# Editing a minibinder against tRNA (guanine(9)-N(1))-methyltransferase from Emiliania huxleyi

Target sequence: MTDAEVGAMARQLGLCYGYNRGLPQPFRLALCGLRNAAPVAARLEAHCWRSWVLGRHEEPPWGTWPAASLVYLSADAEATLNRIEAGDVLVIGGLVDHANVASRVGLARGVAEAHAVRTARLPLDGIVSVRKTSLTCLAVLQILANFAESGDWAAAVREAPALHCAPMRKYVVWH

Starting binder: MRRLTADEIARMTEDEANDYLRNNDLSDAERKRIYLAFSAGGNMFSLALQPPTREDRGETLPDYLERLRRQ

A model of the two together, with the target as the first chain:
């Protein structure tokens, strides 16, 4: 990751932590893969992350939970996330692996599947299209939080604040 | 082209690994080996979310976090 990508990641994590703690029923958050995340951890010091109360794991998610409990969220996944079950561990990759149109190589999805982890995309069809980029970590968290409260994917997506603000607003096409 | 060792793969950046996977005609087994070796050494940083359980309903955030610290 470049220095700019590390900075953007740290900002997104700060936004996610702050947003989550304001929810009526917050998710249990954890950071995974910290063994090899020194650049991100160094940048998180500017966000006072030492005071954050969340899980902290040196191992990746598949070294922390059984693979059967995990769902790796990826825009290029074949399956769609339709329900969130008790005991599910939903993974928002800090390693953003863009579907490369020219190659169709999904490194992060490929890694998850090689560890026998289910992959899924959010059910955006008929609600919104996202051009040229993937959803931010904050946008994904907001959609999931809305869905966890309402059980309605369309409302969850439409009411996610990050999709109506920079930077995402210019990439979003509503249906 | 010679087979990369697991250590060589583990030292790759994401861009290097994507380029290697894109530019080489690899079997499914070799792709899986590359994914596993990359994940062992690479940038596998992620945010995990667990929904609150039925038992967590009504629990305040401070109480929830204290319970996690005890585990």
């Amino acid at each position: 990751m470049t220095d700019a990508e590390v900075g953007a990641m740290a900002r997104q994590l700060g936004l996610c932590y702050g947003y989550n703690r304001g929810l009526p029923q917050p998710f249990r958050l954890a950071l995974c893969g910290l063994r090899n995340a020194a650049p991100v951890a160094a940048r998180l010091e500017a966000h006072c992350w030492r005071s954050w109360v969340l899980g902290r794991h040196e191992e990746p998610p598949w070294g922390t939970w059984p693979a059967a409990s995990l769902v790796y969220l990826s825009a290029d996944a074949e399956a769609t996330l339709n329900r969130i079950e008790a005991g599910d561990v939903l993974v928002i990759g800090g390693l953003v692996d863009h579907a490369n149109v020219a190659s169709r190589v999904g490194l992060a999805r490929g890694v998850a599947e090689a560890h026998a982890v289910r992959t899924a995309r959010l059910p955006l069809d008929g609600i919104v299209s996202v051009r040229k980029t993937s959803l931010t970590c904050l946008a994904v968290l907001q959609i999931l939080a809305n869905f966890a409260e309402s059980g309605d994917w369309a409302a969850a997506v439409r009411e996610a604040p990050a999709l109506h603000c920079a930077p995402m607003r210019k990439y979003v096409v509503w249906h | 082209m010679r087979r990369l060792t697991a250590d060589e793969i583990a030292r790759m950046t994401e861009d290097e690994a994507n380029d290697y996977l894109r530019n080489n005609d690899l079997s499914d087994a070799e792709r899986k080996r590359i994914y596993l070796a990359f994940s062992a050494g690479g940038n596998m940083f992620s945010l995990a979310l667990q929904p609150p359980t039925r038992e967590d309903r009504g629990e305040t955030l401070p109480d929830y976090l204290e319970r996690l610290r005890r585990q």

All structures here are models, and every effect on binding is a computed judgment of the predicted interface, not a measurement.

## Candidate 1: L65K

In the starting design, the first reference, binder Leu65 sat in the fourth helix and packed against target Val53. The edit gave a predicted gain. Lys65 lay against target Pro24 and Pro26 and hydrogen-bonded to the Pro24 backbone. A long side chain with a polar tip probably suits this loop, although neighboring contacts also shifted. This candidate became the reference.

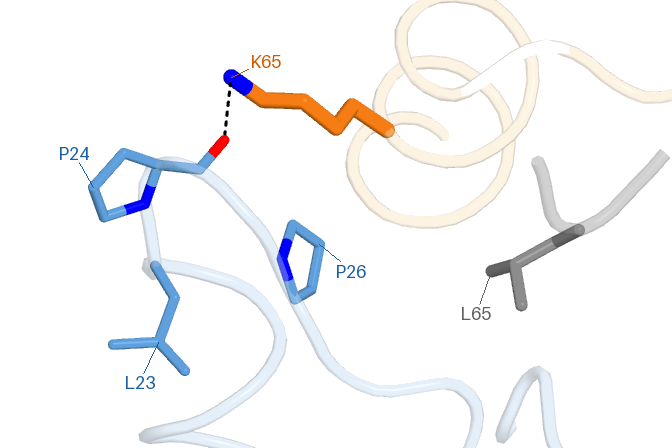
L65K near target Leu23, Pro24 and Pro26, with the old binder superimposed on the new pose, the old side chain gray, the new one orange and target residues blue. Here and below, any dashes link polar atoms that lie close in one sampled model; only those that persist from model to model count as bonds in the text.

## Candidate 2: A48Y, P51G, D56N

Binder Ala48, in the strand, paired its backbone with target Ala30 and touched Trp65. In the following loop, Pro51 grazed the target around Ile84, and Asp56 formed a salt bridge with target Arg28. The result was a large predicted loss, with no reliable bound pose. Crowding by tyrosine, a looser loop and the missing charge are all plausible causes.

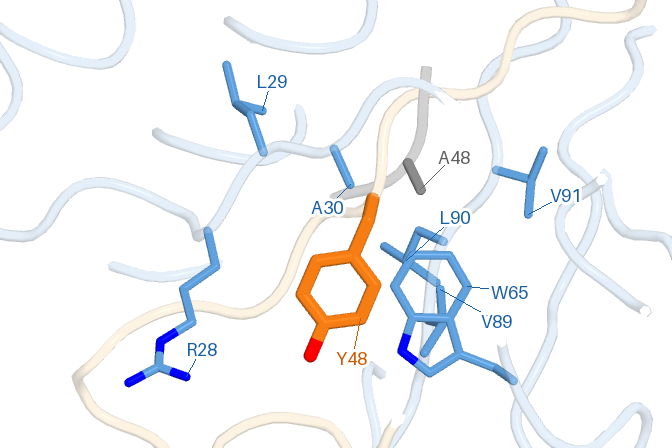
A48Y with target Arg28, Ala30, Trp65 and Val89.

## Candidate 3: Y35F

Binder Tyr35, in the third helix, rested on target Leu107, Gly110, Val111 and Ala114. Removing its hydroxyl was predicted to be neutral. Phe35 covered the same residues, suggesting that the ring does the work on this nonpolar helix face. The reference kept tyrosine.

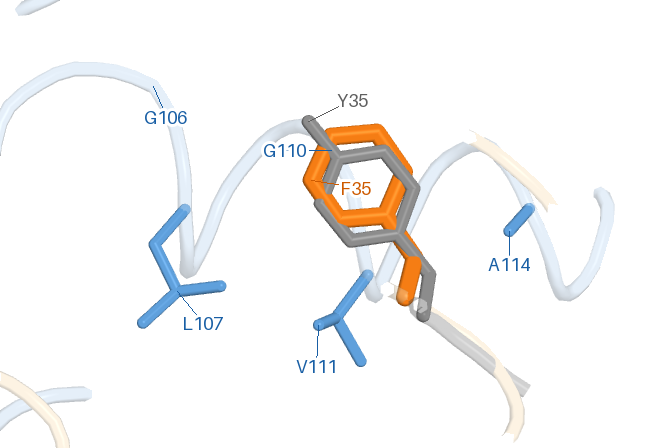
Y35F with target Leu107, Gly110, Val111 and Ala114.

## Candidate 4: E14Y

Binder Glu14, in the second helix, leaned on target Leu107. Tyrosine here was predicted to be deleterious. It retained that contact and reached target Leu95 and Asp97, while distant contacts with target Arg21 and Arg28 dropped out. The extra packing may have come at the cost of the overall fit.

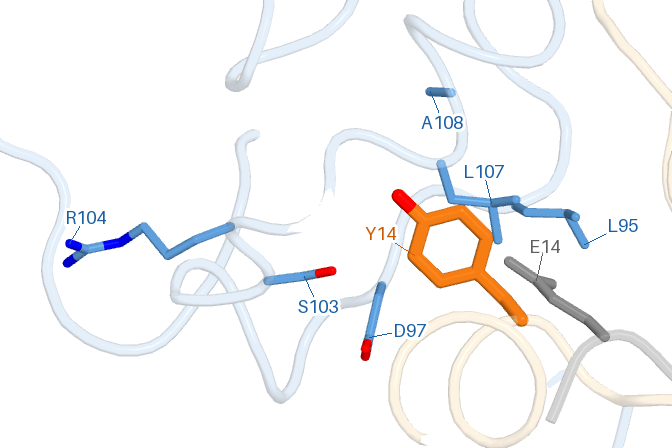
E14Y with target Leu95, Asp97, Arg104 and Leu107.

## Candidate 5: E14L, Y35K, K65D

Binder Glu14 touched target Leu107, Tyr35 covered the patch from Leu107 to Ala114, and Lys65 held the target's Pro24 loop. Changing all three brought a large predicted loss. Leu14 packed on target Val96 and Leu107, but Lys35 kept only Leu107. Asp65 left the loop for target Val53 and a salt bridge with Arg21. Losing the ring and the loop contact could both have mattered.

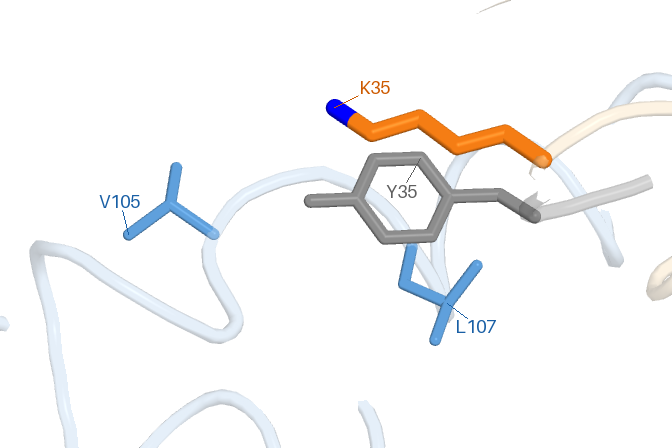
Y35K near target Val105 and Leu107, with the old binder superimposed on the new pose.

## Candidate 6: F38A

Binder Phe38, a helical turn beyond Tyr35, also packed on target Leu107. Trimming it produced a predicted loss. Ala38 hardly reached the leucine, so this position seems to need enough nonpolar bulk to span the gap.

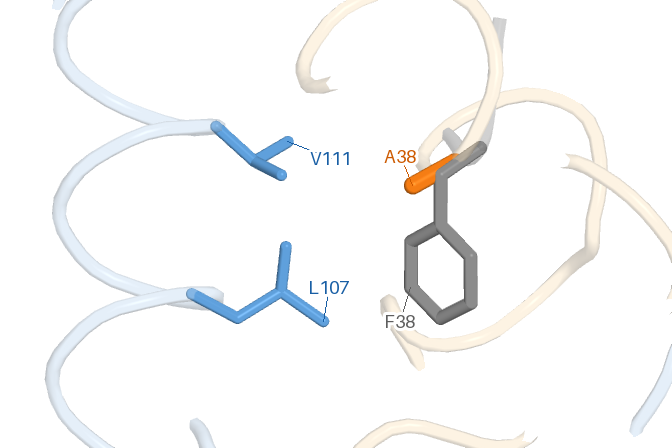
F38A with target Leu107 and Val111.

## Candidate 7: N18A, F45A, R57N

Binder Asn18, in the second helix, touched target Leu107. Phe45, just before the strand, nestled among target Met9, Leu13, Leu31, Leu34, Ala37 and Val40, while loop residue Arg57 had no lasting partner. Together the edits were predicted to be beneficial.

Ala18 only brushed the target, Ala45 kept just Met9, and Asn57 remained unengaged. Nearby, binder Ala40 gained a backbone hydrogen bond with target Asn36, and binder Asn43 settled on target Ala37. Removing the ring may have let this segment sit better, but no edit was tested alone. All three entered the reference.

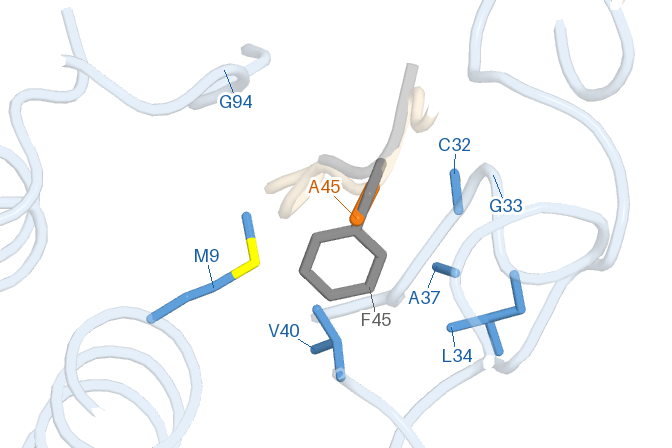
F45A with target Met9, Leu34, Ala37 and Val40.

## Candidate 8: Y35W, L36A, R69E

Binder Tyr35 lay across the target helix, with Leu36 beside it on target Ala114 and His115. In the fourth helix, Arg69 made a backbone hydrogen bond with target Arg21. This combination was predicted to be strongly deleterious. Trp35 retained only target Gly110 and Val111, while Ala36 and Glu69 scarcely met the old partners. Poorer coverage of the helix is a likely contributor, despite the bigger ring.

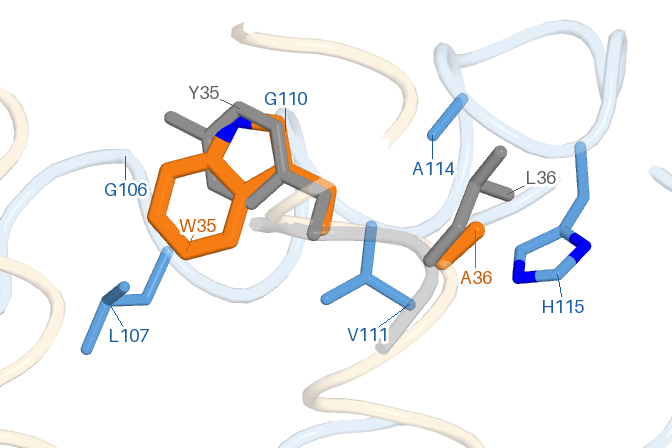
Y35W and L36A with target Leu107, Gly110, Val111, Ala114 and His115.

## Candidate 9: E14D, P52F, E59R

Binder Glu14 now touched target Arg104 and Leu107. In the long binder loop, Pro52 packed on target Gln25, Pro26 and Phe27, and Glu59 formed a salt bridge and a backbone hydrogen bond with target Arg28. The predicted effect was neutral, so the reference stood. Asp14 kept Arg104, Phe52 moved onto Arg28, and Arg59 disengaged. Binder Arg67 also ceased to sit near the like-charged Arg28, which may have offset the lost bridge.

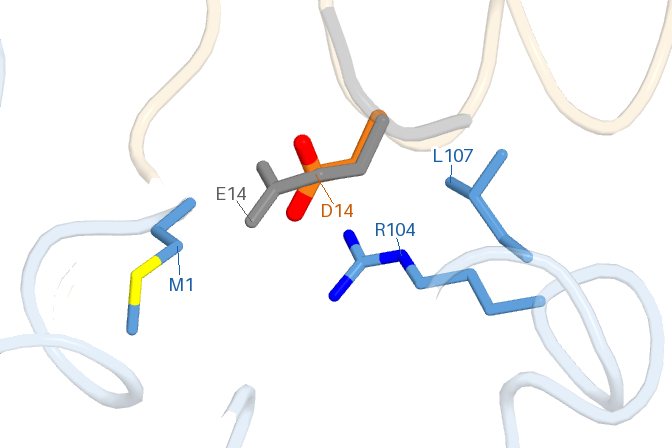
E14D with target Met1, Arg104 and Leu107.

## Candidate 10: A45V, P52E, L61V

Binder Ala45 touched target Met9, Pro52 lay along Gln25 to Phe27, and Leu61, in the fourth helix, skimmed Gln25 and Pro26. A predicted loss followed. Val45 added target Val40, but Glu52 kept only Gln25, and Val61 merely grazed Arg28. The binder also lost Ala40's bond to target Asn36 and Lys65's packing on target Pro24, so weaker loop contacts may have outweighed the added packing.

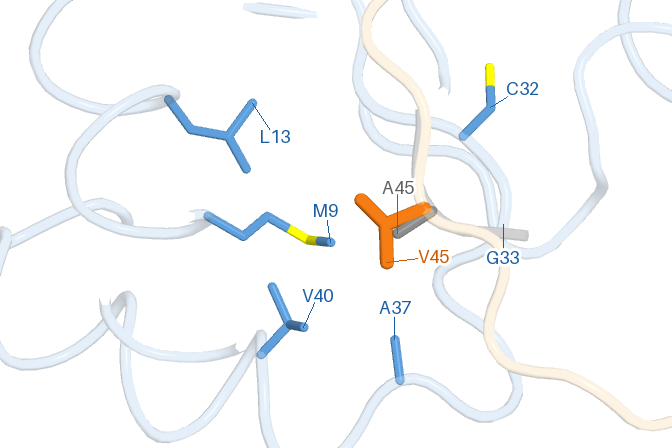
A45V with target Met9, Leu13, Ala37 and Val40.

## Candidate 11: L47K

Binder Leu47 pointed from the strand toward target Leu13, Cys16 and Leu29, with its backbone bonded to target Ile92. Lysine caused a large predicted loss and left no trustworthy pose. The likely reason is the cost of burying a charge in a hydrophobic pocket.

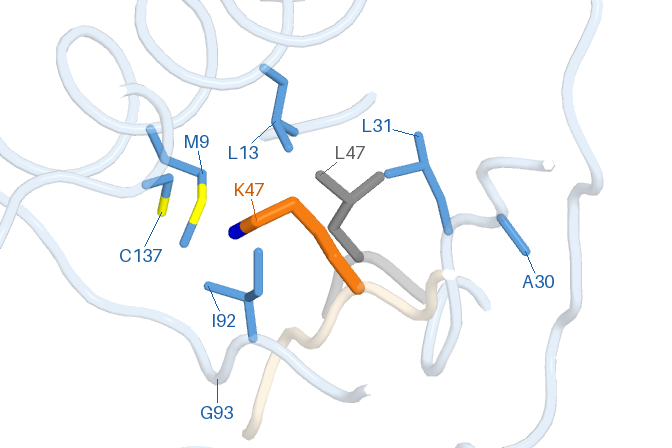
L47K with target Leu13, Leu31 and Ile92.

## Candidate 12: M44F

Binder Met44, in the loop before the strand, packed on target Trp62. The swap was predicted to be deleterious. Phe44 touched target Leu95 instead, and binder Ala45 came away from target Met9. Methionine's flexibility may fit this spot better than a rigid ring.

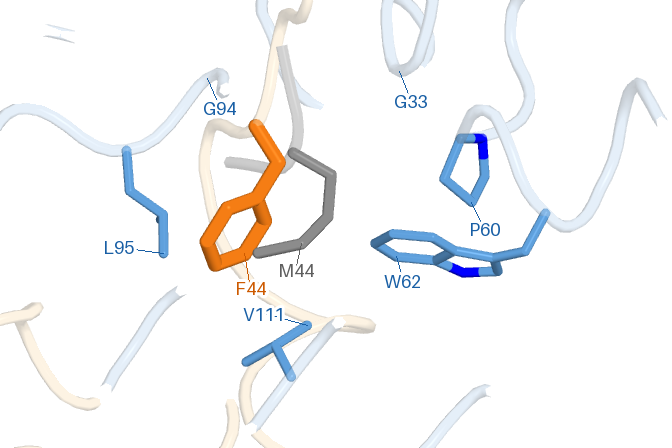
M44F with target Trp62, Leu95 and Val111.

## Candidate 13: L36I, S39D, N43L

Binder Leu36 rested on target Ala114 and His115, Ser39 touched Val111 and hydrogen-bonded to His115, and Asn43 lay on target Ala37. The set gave a predicted loss. Ile36 made only faint contact, Asp39 switched its hydrogen bond to target Trp62, and Leu43 moved to Val111. Binder Ala40's bond to target Asn36 also vanished. The new contacts apparently did not make up for the old ones.

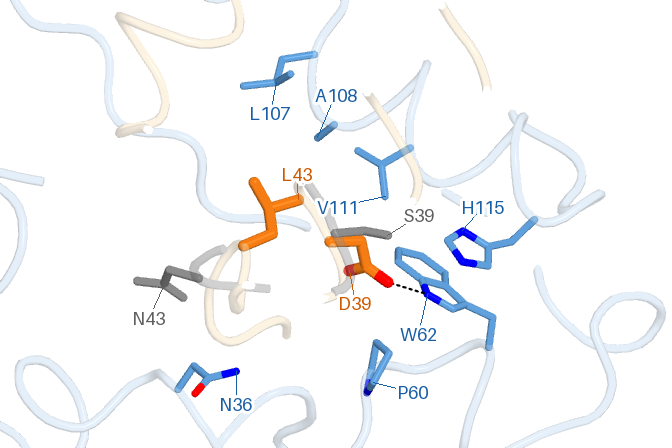
S39D and N43L with target Asn36, Trp62, Val111 and His115.

## Candidate 14: M44I, P52Q, D56E

Binder Met44 touched target Trp62, Pro52 lay on Gln25 to Phe27, and Asp56 was salt-bridged to target Arg28. These edits were predicted to be deleterious. Ile44 kept Trp62 and added target Pro60, Gln52 shifted to Arg28, and Glu56 lost the bridge. Keeping the charge did not preserve the pairing, perhaps because side-chain length or loop shape matters too.

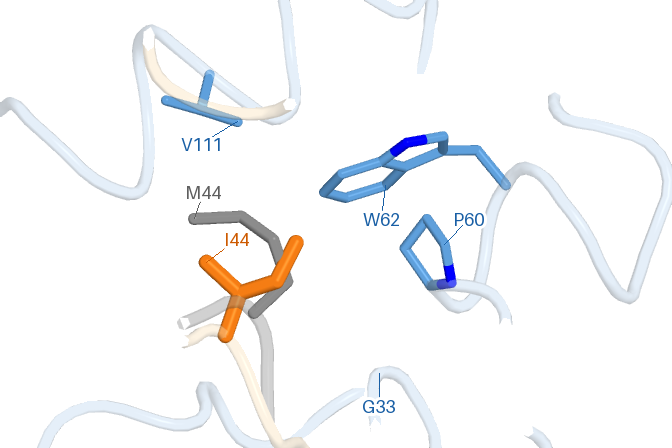
M44I with target Pro60, Trp62 and Val111.

## Candidate 15: Y35A, L36F, M44F

Binder Tyr35 and Leu36 together covered the target helix from Leu107 to His115, and Met44 touched target Trp62. The outcome was a large predicted loss. Phe36 and Phe44 kept the old partners, but Ala35 reached only target Gly110. M44F alone had cost less, which points to the helix edits, most plausibly the missing ring at 35.

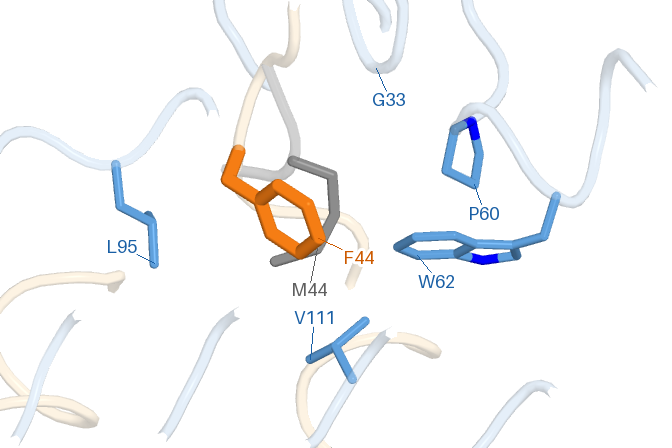
M44F with target Pro60, Trp62, Leu95 and Val111.

## Candidate 16: L47F, R67M, Q71E

Binder Leu47 occupied the pocket by target Leu13, Cys16 and Leu29. Arg67 packed on target Val53, close to the like-charged Arg28. The terminal Gln71 hydrogen-bonded to target Tyr17 and Ser51. The changes amounted to a predicted loss.

Phe47 kept the backbone pairing but traded Leu29 for packing on target Leu31 and Ile92. Met67 held Val53 without the repulsion. Glu71 lost both earlier hydrogen bonds and made a backbone bond with target Arg21. Either the altered pocket fit or the altered terminus could be responsible.

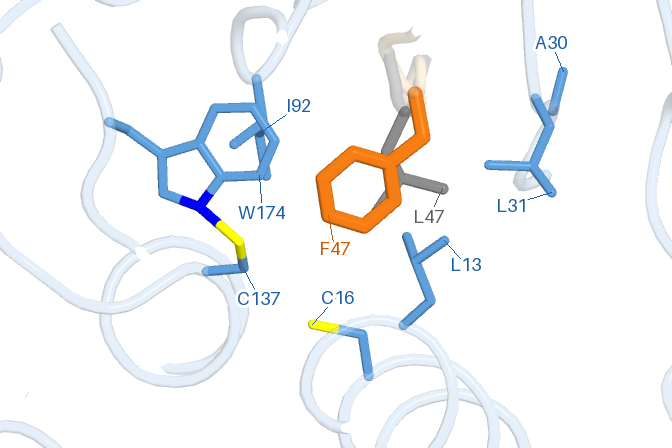
L47F with target Leu13, Cys16, Leu31 and Ile92.

## What the predictions favor

Candidate 7 was the best design, carrying L65K, N18A, F45A and R57N. It had a confidently modelled interface and a large predicted gain over the start.

Final binder: MRRLTADEIARMTEDEAADYLRNNDLSDAERKRIYLAFSAGGNMASLALQPPTREDNGETLPDYKERLRRQ

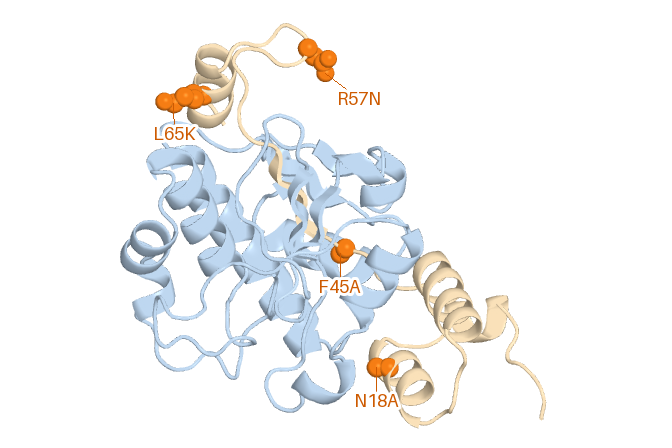
The final complex, with the target pale blue, the binder pale orange and side chains changed from the start as orange spheres.

The predictions favor a binder strand, Ser46 to Gln50, whose backbone pairs with target Arg28, Ala30, Cys32, Leu90 and Ile92. Position 47 needs a hydrophobic side chain, with leucine the best seen and lysine one to avoid. Leu49 packs on target Phe27, Ile92 and Leu141. Keeping Ala48 small looks prudent, though it was never changed alone.

Against the target helix from Leu107 to His115, the models favor tyrosine or phenylalanine at binder position 35 and nonpolar bulk at 38, supported by Leu36 and Ser39. Lysine, tryptophan and alanine at 35 appeared only in combinations with large predicted losses. Methionine suits 44, and lysine at 65 suits the target's Pro24 loop. Evidence for Ala45, Pro52, Asp56 and Gln71 is weaker because it comes from combined edits.

Added bulk deserves caution. Aromatic rings at binder positions 14 and 44 found new partners yet gave predicted losses, while the best design did without the well-packed Phe45.